Redesigning a minibinder against archaeal ribosomal protein uL6

The target was an archaeal uL6, a protein of the large ribosomal subunit: MVKIAFFKEELEIPDGVKVTLEGNHQIRVKGPNGNIKKDFSHIRGIKVSVKDKKVIFSTNFPKSGTLALTKTVVSIINNLIIGVQTNYKYVSKIAYSHFPCSIRIDKKNKRLFVENFLGERAPRSSKYPDNVKVELKGDDVYFIGPDKELLGQSAANVKMACKIRKKDPRVFQDGVYLYKKQLGEEVFWEIT

The starting design was a helical minibinder of 63 residues: GYSLAEYERMLDNQLEYEARLEDRIREFSASGDPDDQAQARNLRRTLPRVRALIRELRRAINQ

A model of the two together, with the target as the first chain:
Amino acid sequence: MVKIAFFKEELEIPDGVKVTLEGNHQIRVKGPNGNIKKDFSHIRGIKVSVKDKKVIFSTNFPKSGTLALTKTVVSIINNLIIGVQTNYKYVSKIAYSHFPCSIRIDKKNKRLFVENFLGERAPRSSKYPDNVKVELKGDDVYFIGPDKELLGQSAANVKMACKIRKKDPRVFQDGVYLYKKQLGEEVFWEIT
Amino acid sequence: GYSLAEYERMLDNQLEYEARLEDRIREFSASGDPDDQAQARNLRRTLPRVRALIRELRRAINQ
């Protein structure tokens, strides 16, 4: 196998975006539509610097696991640079067979409640983080923000809150399911 | 199929949900907050669907 002696990758920092290094292994990305800090302190062997409107990632003599993690960090920061300029939107569909559901948003506590799910008296609930905005449009739930990881987690949380356990899932397909991802208004992923 | 007792419990639950929807629509509609207005619009779409289910449950109980 060919061993890599050195790996380096650079990301351009567009006008209107600021990338700063805070404390140990913390990277802040700030733009017109977001301000997100990511903590990479549990990842060793990666050097990060900011110079000449570029974010520079490097690692010397990486093992294959370290190289994969480095590429993941680069991808996360690149997605944040994009997202703080134009927010992402992840869209979930509210699906039901018999019992019409509704979603209630508690912005104070950052919780979603799926009410009347399977006709149950108690609502199904999930949390979402501060940097995610939730909107309802028809049977769609929009998760909006600069950080794709937080949007994905928010959609996963409500999906898991609506998990059907003691019924045959082939008969009951009720749930809240992620089906579309957008950058601003442009769709870049959709289940058909 | 469901028993009569099961249909009656479903109907009771849906009547309670209908009442809660009506109360929330009034509350959210009276608010000046645009996010509350959006929730009211969403519930106005849900309410007739619940009312349709209530009619179906009543028909099932009466057969």

The site combined strand residues of the target, including Ser102 to Ile105, Glu115 and Leu136, with loops carrying Phe99, Pro100, Lys107, Asn116, Arg121 and Asp139. The binder met it with two helices, the first presenting residues such as Gln14, Tyr17 and Arg24, and the second Asp35, Gln39, Asn42 and Arg49. All structures and binding changes described here were computed predictions, not observations.

Step 1. Predicted affinity after Y17W and L21N stood far below that of the running best, the starting design. The binder's Tyr17 had hydrogen-bonded to both the side chain and backbone of target Ser102. Tryptophan kept the packing on Glu115 and Asn116 but made neither bond, and Asn21 lost leucine's faint contact with Ser102. The missing hydroxyl was a plausible cause.

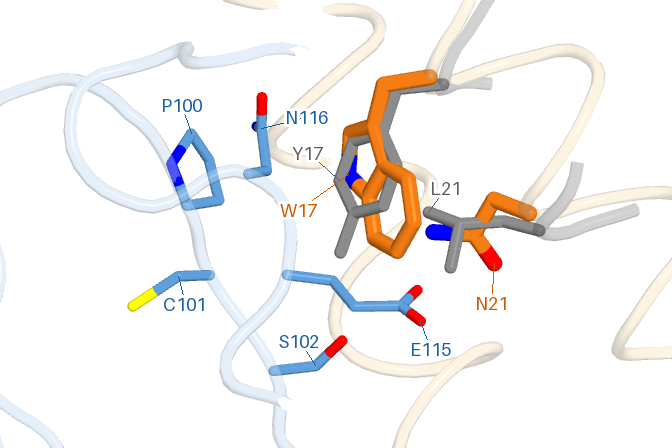
Y17W and L21N near target Ser102, Glu115 and Asn116, with old side chains gray, new ones orange and target residues blue. The close-ups each come from a single predicted structure, whose polar contacts are dashed; some don't hold up in repeat predictions, and the text doesn't count them.

Step 2. What T46S and L53A did, in the model, was reduce binding sharply. Both shortened side chains on the second helix. Position 46 only grazed the target either way, but Leu53 had rested on target Phe99, whereas alanine merely brushed His98. Uncovering that aromatic ring probably cost hydrophobic contact, and the binder's Tyr17 also lost its bond to the Ser102 backbone.

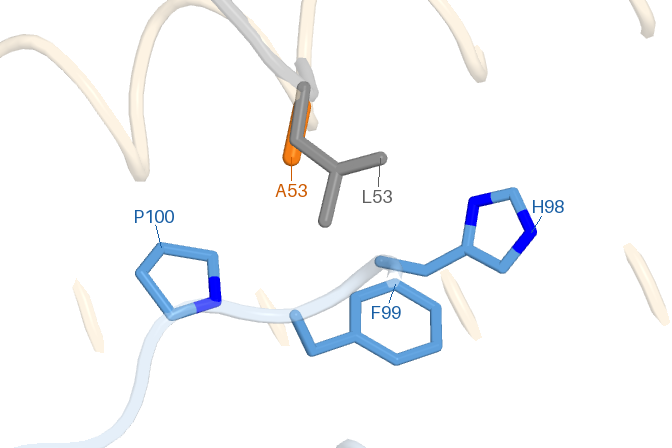
L53A beside target His98, Phe99 and Pro100.

Step 3. Here is what Q14T and R49L were predicted to do: lower affinity a great deal. Gln14, on the first helix, had packed on target Phe99 and hydrogen-bonded to Asn116, and the shorter threonine held neither contact. Leu49 still lay against target Pro100, but could not reproduce arginine's hydrogen bond to Tyr96 or salt bridge with Asp139. Either mutation could have been responsible.

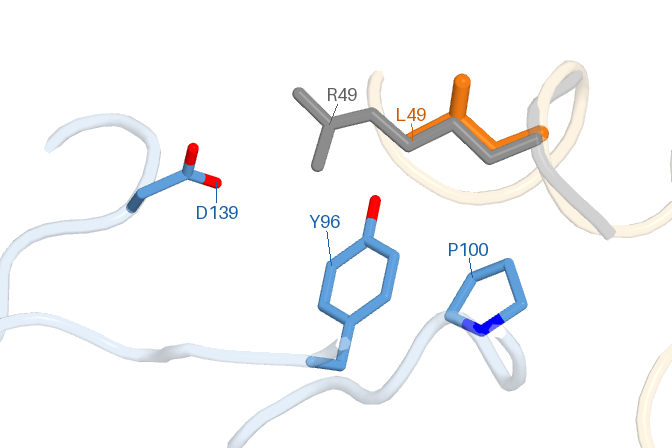
R49L with target Tyr96, Pro100 and Asp139.

Step 4. With Q39K and N42T, computed binding went down steeply. Gln39 had hydrogen-bonded to the backbone of target Ile105, while Asn42 had bonded to the backbone of Gly138 and packed on Leu136. Neither replacement kept a stable contact, and packing by the binder's Tyr17 and Arg24 thinned too. The two amides had apparently helped secure the second helix to the target's main chain.

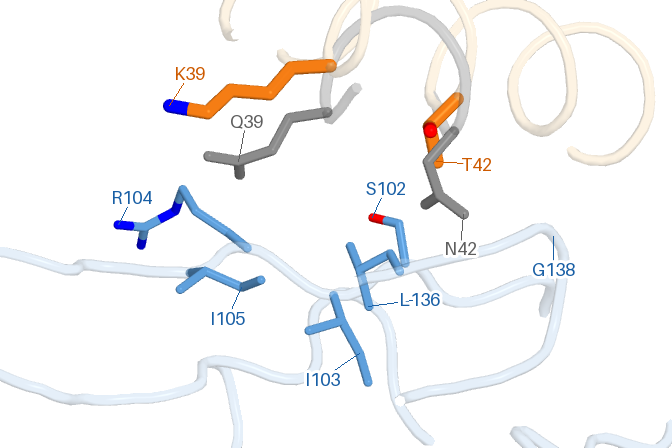
N42T and Q39K near target Ile105, Leu136 and Gly138.

Step 5. The prediction for E16G and N42H placed them above the running best. Gly16 gave up a salt bridge with target Arg121. His42 traded asparagine's bond to Gly138 for one to the Ile103 backbone, and packed on Ser102 and Ile103 as well as Leu136. The binder's Gln39 also bonded to that backbone and Thr46 settled on Ser102, though Arg49 lost its bond to Tyr96. A compact ring able to both pack and hydrogen-bond seemed to suit this strand, although its effect was not isolated. Both mutations were carried forward.

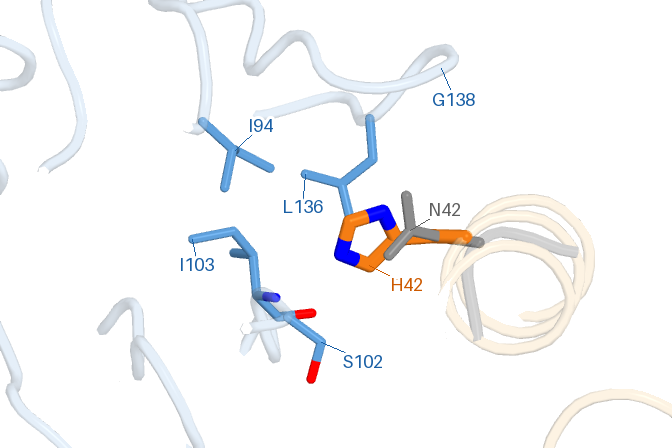
N42H among target Ser102, Ile103, Leu136 and Gly138.

Step 6. Expected affinity after Q14H and H42Y stood well below that of the new running best. His14 preserved glutamine's contacts with target Phe99 and Asn116, while Tyr42 preserved histidine's and additionally reached Ile94. The binder's Gln39 did lose its bond to the Ile103 backbone, perhaps disturbed by the larger ring, but the contacts did not explain so large a drop.

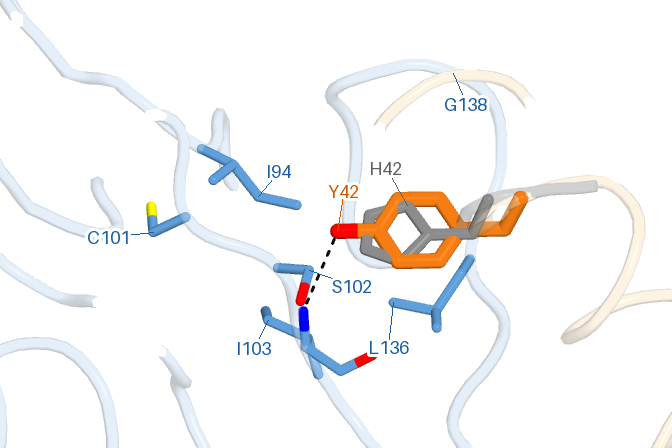
H42Y with target Ile94, Ser102, Ile103 and Leu136.

Step 7. What Y17K and Q39N did was greatly reduce predicted binding. The variant could not be placed on the target with confidence, so its contacts were unknown. Lysine removed the ring and hydroxyl that had engaged target Ser102, Glu115 and Asn116, and asparagine shortened the side chain that had reached the Ile103 backbone. Both helices may have been loosened at once.

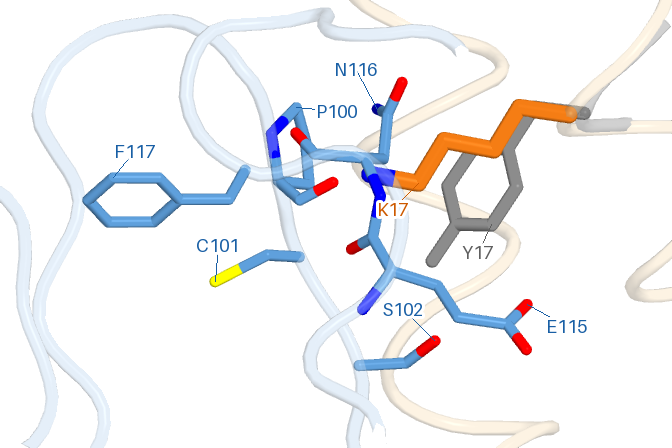
Y17K, with the variant laid onto the earlier design's pose, near target Ser102, Glu115 and Asn116.

Step 8. In the model, L21H and R45E lowered affinity. Position 21 only skimmed target Ser102 with either side chain. Arg45, however, had packed on Gly138 and formed a salt bridge with Asp139, and glutamate kept just a trace of the Gly138 contact. Bringing a negative charge toward that acidic loop was the likelier problem, even though the binder's Tyr17 gained bonds to the backbones of Pro100 and Glu115.

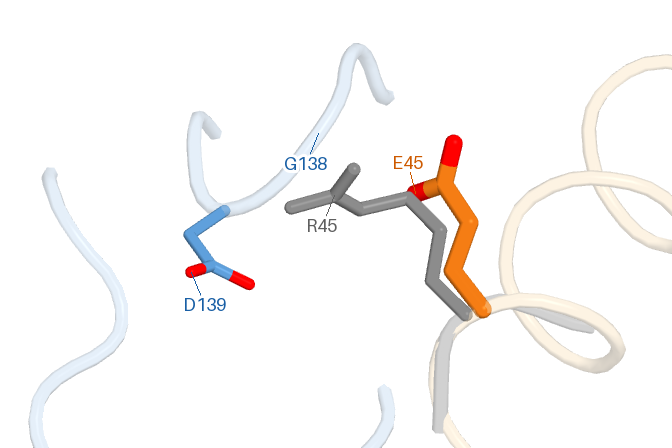
R45E beside target Gly138 and Asp139.

Step 9. What happened to predicted binding with Y17T and R49V was that it fell a long way. Thr17 packed on and hydrogen-bonded to target Asn116, but lost tyrosine's contacts with Ser102 and Glu115. Val49 kept Pro100 and lost the salt bridge to Asp139. Elsewhere, the binder's Arg20 replaced Arg24 as the partner of Glu115, and Gln39 let go of Ile103. These short, branched residues probably lacked the reach of the originals.

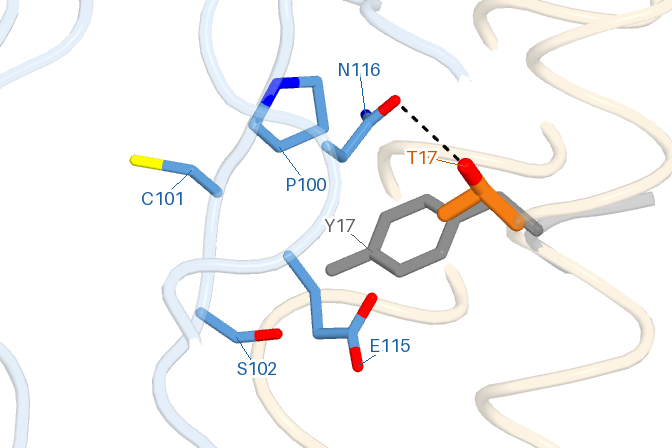
Y17T near target Ser102, Glu115 and Asn116.

Step 10. The calculation put H42F and T46H below the running best. Phenylalanine, with no polar ring atom, lost histidine's bond to target Ile103 and lay against Gly138 and Asp139 instead. His46 packed on Tyr96, Pro100 and Cys101, where threonine had touched Ser102. The binder's Asp35 also lost its salt bridge with Lys107, and Gln39 its bond to Ile103, suggesting that the second helix had shifted.

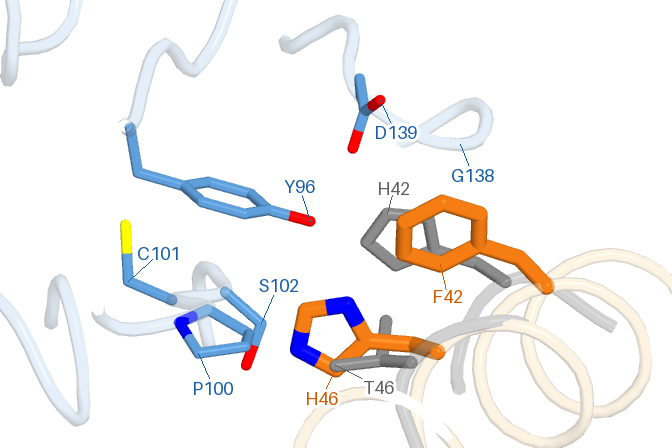
H42F and T46H, with the old binder laid onto the new pose, near target Tyr96, Pro100, Ser102, Gly138 and Asp139.

Step 11. Modelled affinity after R20W and R49K stood about level with that of the running best. Arg20 had scarcely met target Arg121, whereas tryptophan packed on Arg104 and Glu115, and the binder's Arg24 lost its contacts with both. Lys49 stayed on Pro100 and exchanged the Asp139 salt bridge for a hydrogen bond to Tyr96. Gains and losses may have cancelled, and neither mutation was kept.

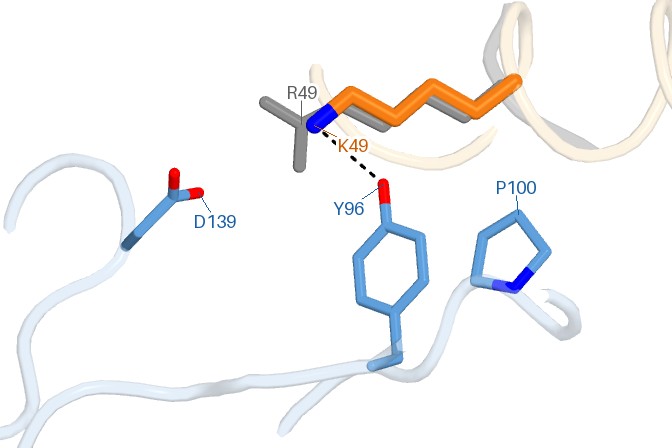
R49K with target Tyr96, Pro100 and Asp139.

Step 12. What Q39W and H42I did, by prediction, was cut binding heavily. Trp39 packed on target Ile103, Arg104 and Leu136, while Ile42 retained only Leu136. Both hydrogen bonds to the Ile103 backbone disappeared, along with some packing by the binder's Tyr17, Arg24 and Arg45. Hydrophobic bulk seemed a poor substitute for polar partners to the strand's backbone.

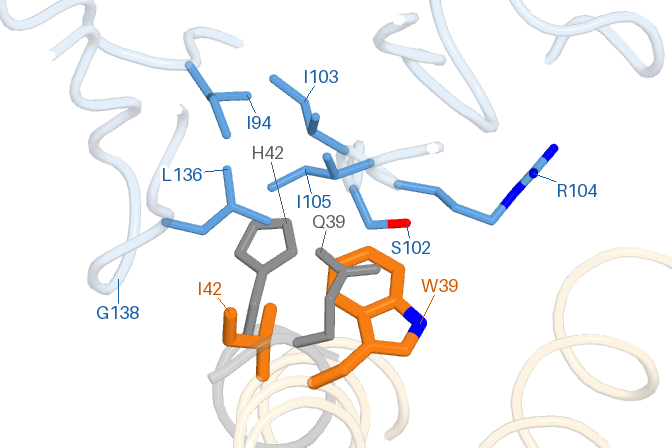
Q39W and H42I against target Ile103, Arg104 and Leu136.

Step 13. Here is what Q39E and R49G did in the calculation: they lowered affinity. Glutamate matches glutamine in size but cannot ordinarily donate a hydrogen bond, and Glu39 lost the bond to target Ile103, only brushing the strand. Gly49 gave up the Asp139 salt bridge and most contact with Pro100. The binder's His42 gained a bond to the Gly138 backbone and Thr46 packed on Pro100, which may have softened the loss.

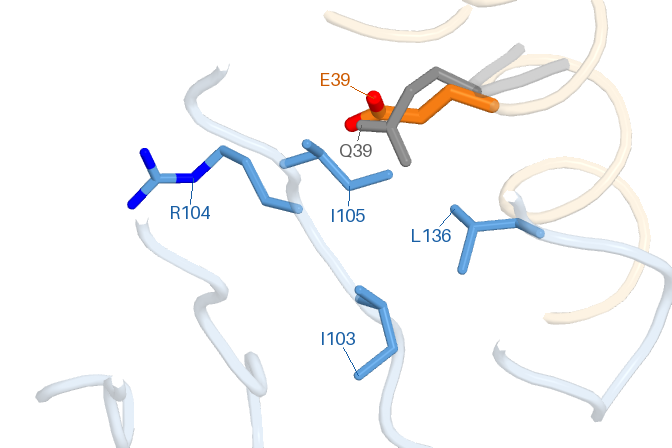
Q39E near target Ile103, Arg104, Ile105 and Leu136.

Step 14. With Q14R and D35R, expected binding dropped greatly. No reliable bound arrangement emerged, so any explanation was tentative. Asp35 had paired with target Lys107, and arginine would set like charges together there. Arg14 may also have been too long for glutamine's place against Phe99 and Asn116.

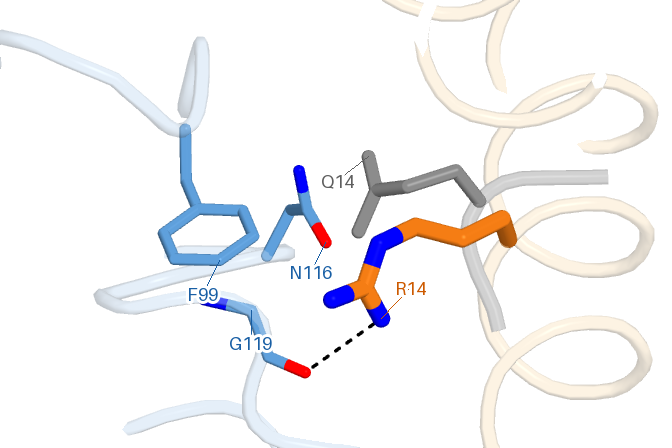
Q14R near target Phe99, Asn116 and Gly119.

Step 15. The prediction placed D23A and R24Q above the running best. Position 23, on the first helix, had no lasting target contact before or after. Arg24 had formed a salt bridge with target Glu115 but also pressed against the positively charged Arg104. Neutral Gln24 touched both only lightly, and the binder's Gln39 now packed on Arg104. Relief of repulsion may have outweighed the lost bridge, though alanine, which favors helices, could also have contributed. Both mutations were kept.

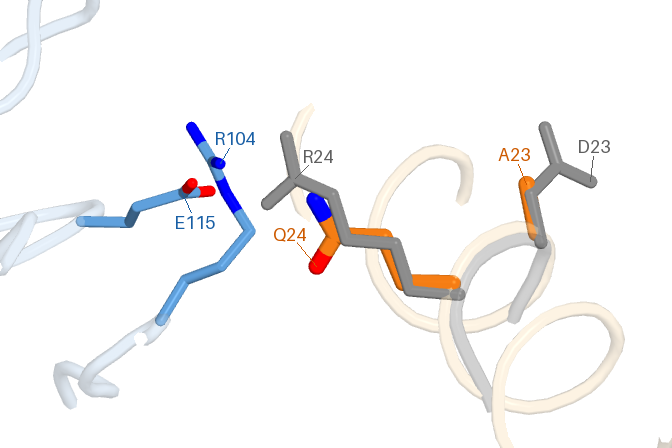
R24Q and D23A with target Arg104 and Glu115.

The best design overall carried E16G, D23A, R24Q and N42H. It was predicted to bind far better than the starting design, with a confidently modelled interface.

Its sequence was: GYSLAEYERMLDNQLGYEARLEAQIREFSASGDPDDQAQARHLRRTLPRVRALIRELRRAINQ

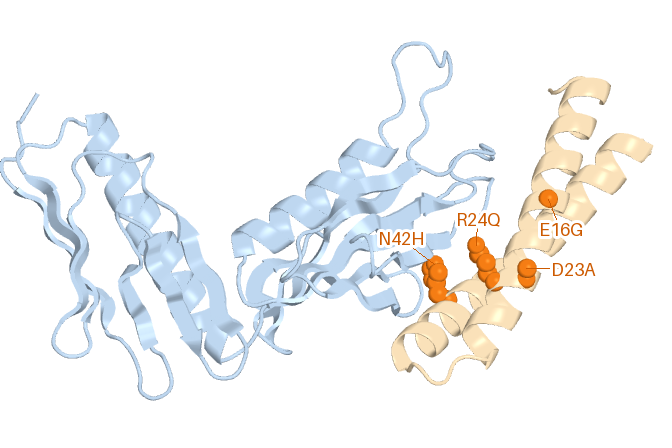
The final complex, with the target pale blue, the binder pale orange and side chains that differ from the start shown as orange spheres.

Because mutations always came in pairs, the preferences at single positions remained inferences. Along the target's Ser102 to Ile105 strand, the predictions favored side chains that both packed and hydrogen-bonded: the binder's Tyr17 at Ser102, His42 at the Ile103 backbone, and Gln39 at the backbones of Ile103 and Ile105. Around target Phe99 and Pro100, they favored hydrophobic cover from Met10, Val50 and Leu53, with Gln14 reaching across to Asn116.

For charge, the predictions favored an acid at binder position 35 facing Lys107, arginine at 45 facing Asp139, a long basic residue at 49 over Pro100, and a neutral residue at 24 beside Arg104. The salt bridges from positions 16 and 24 appeared dispensable. The changes to avoid, on these predictions, were placing like charges together, shortening the side chains on Phe99 and Pro100, and trading the hydrogen-bonding residues at 17, 39 and 42 for bulkier or purely hydrophobic ones.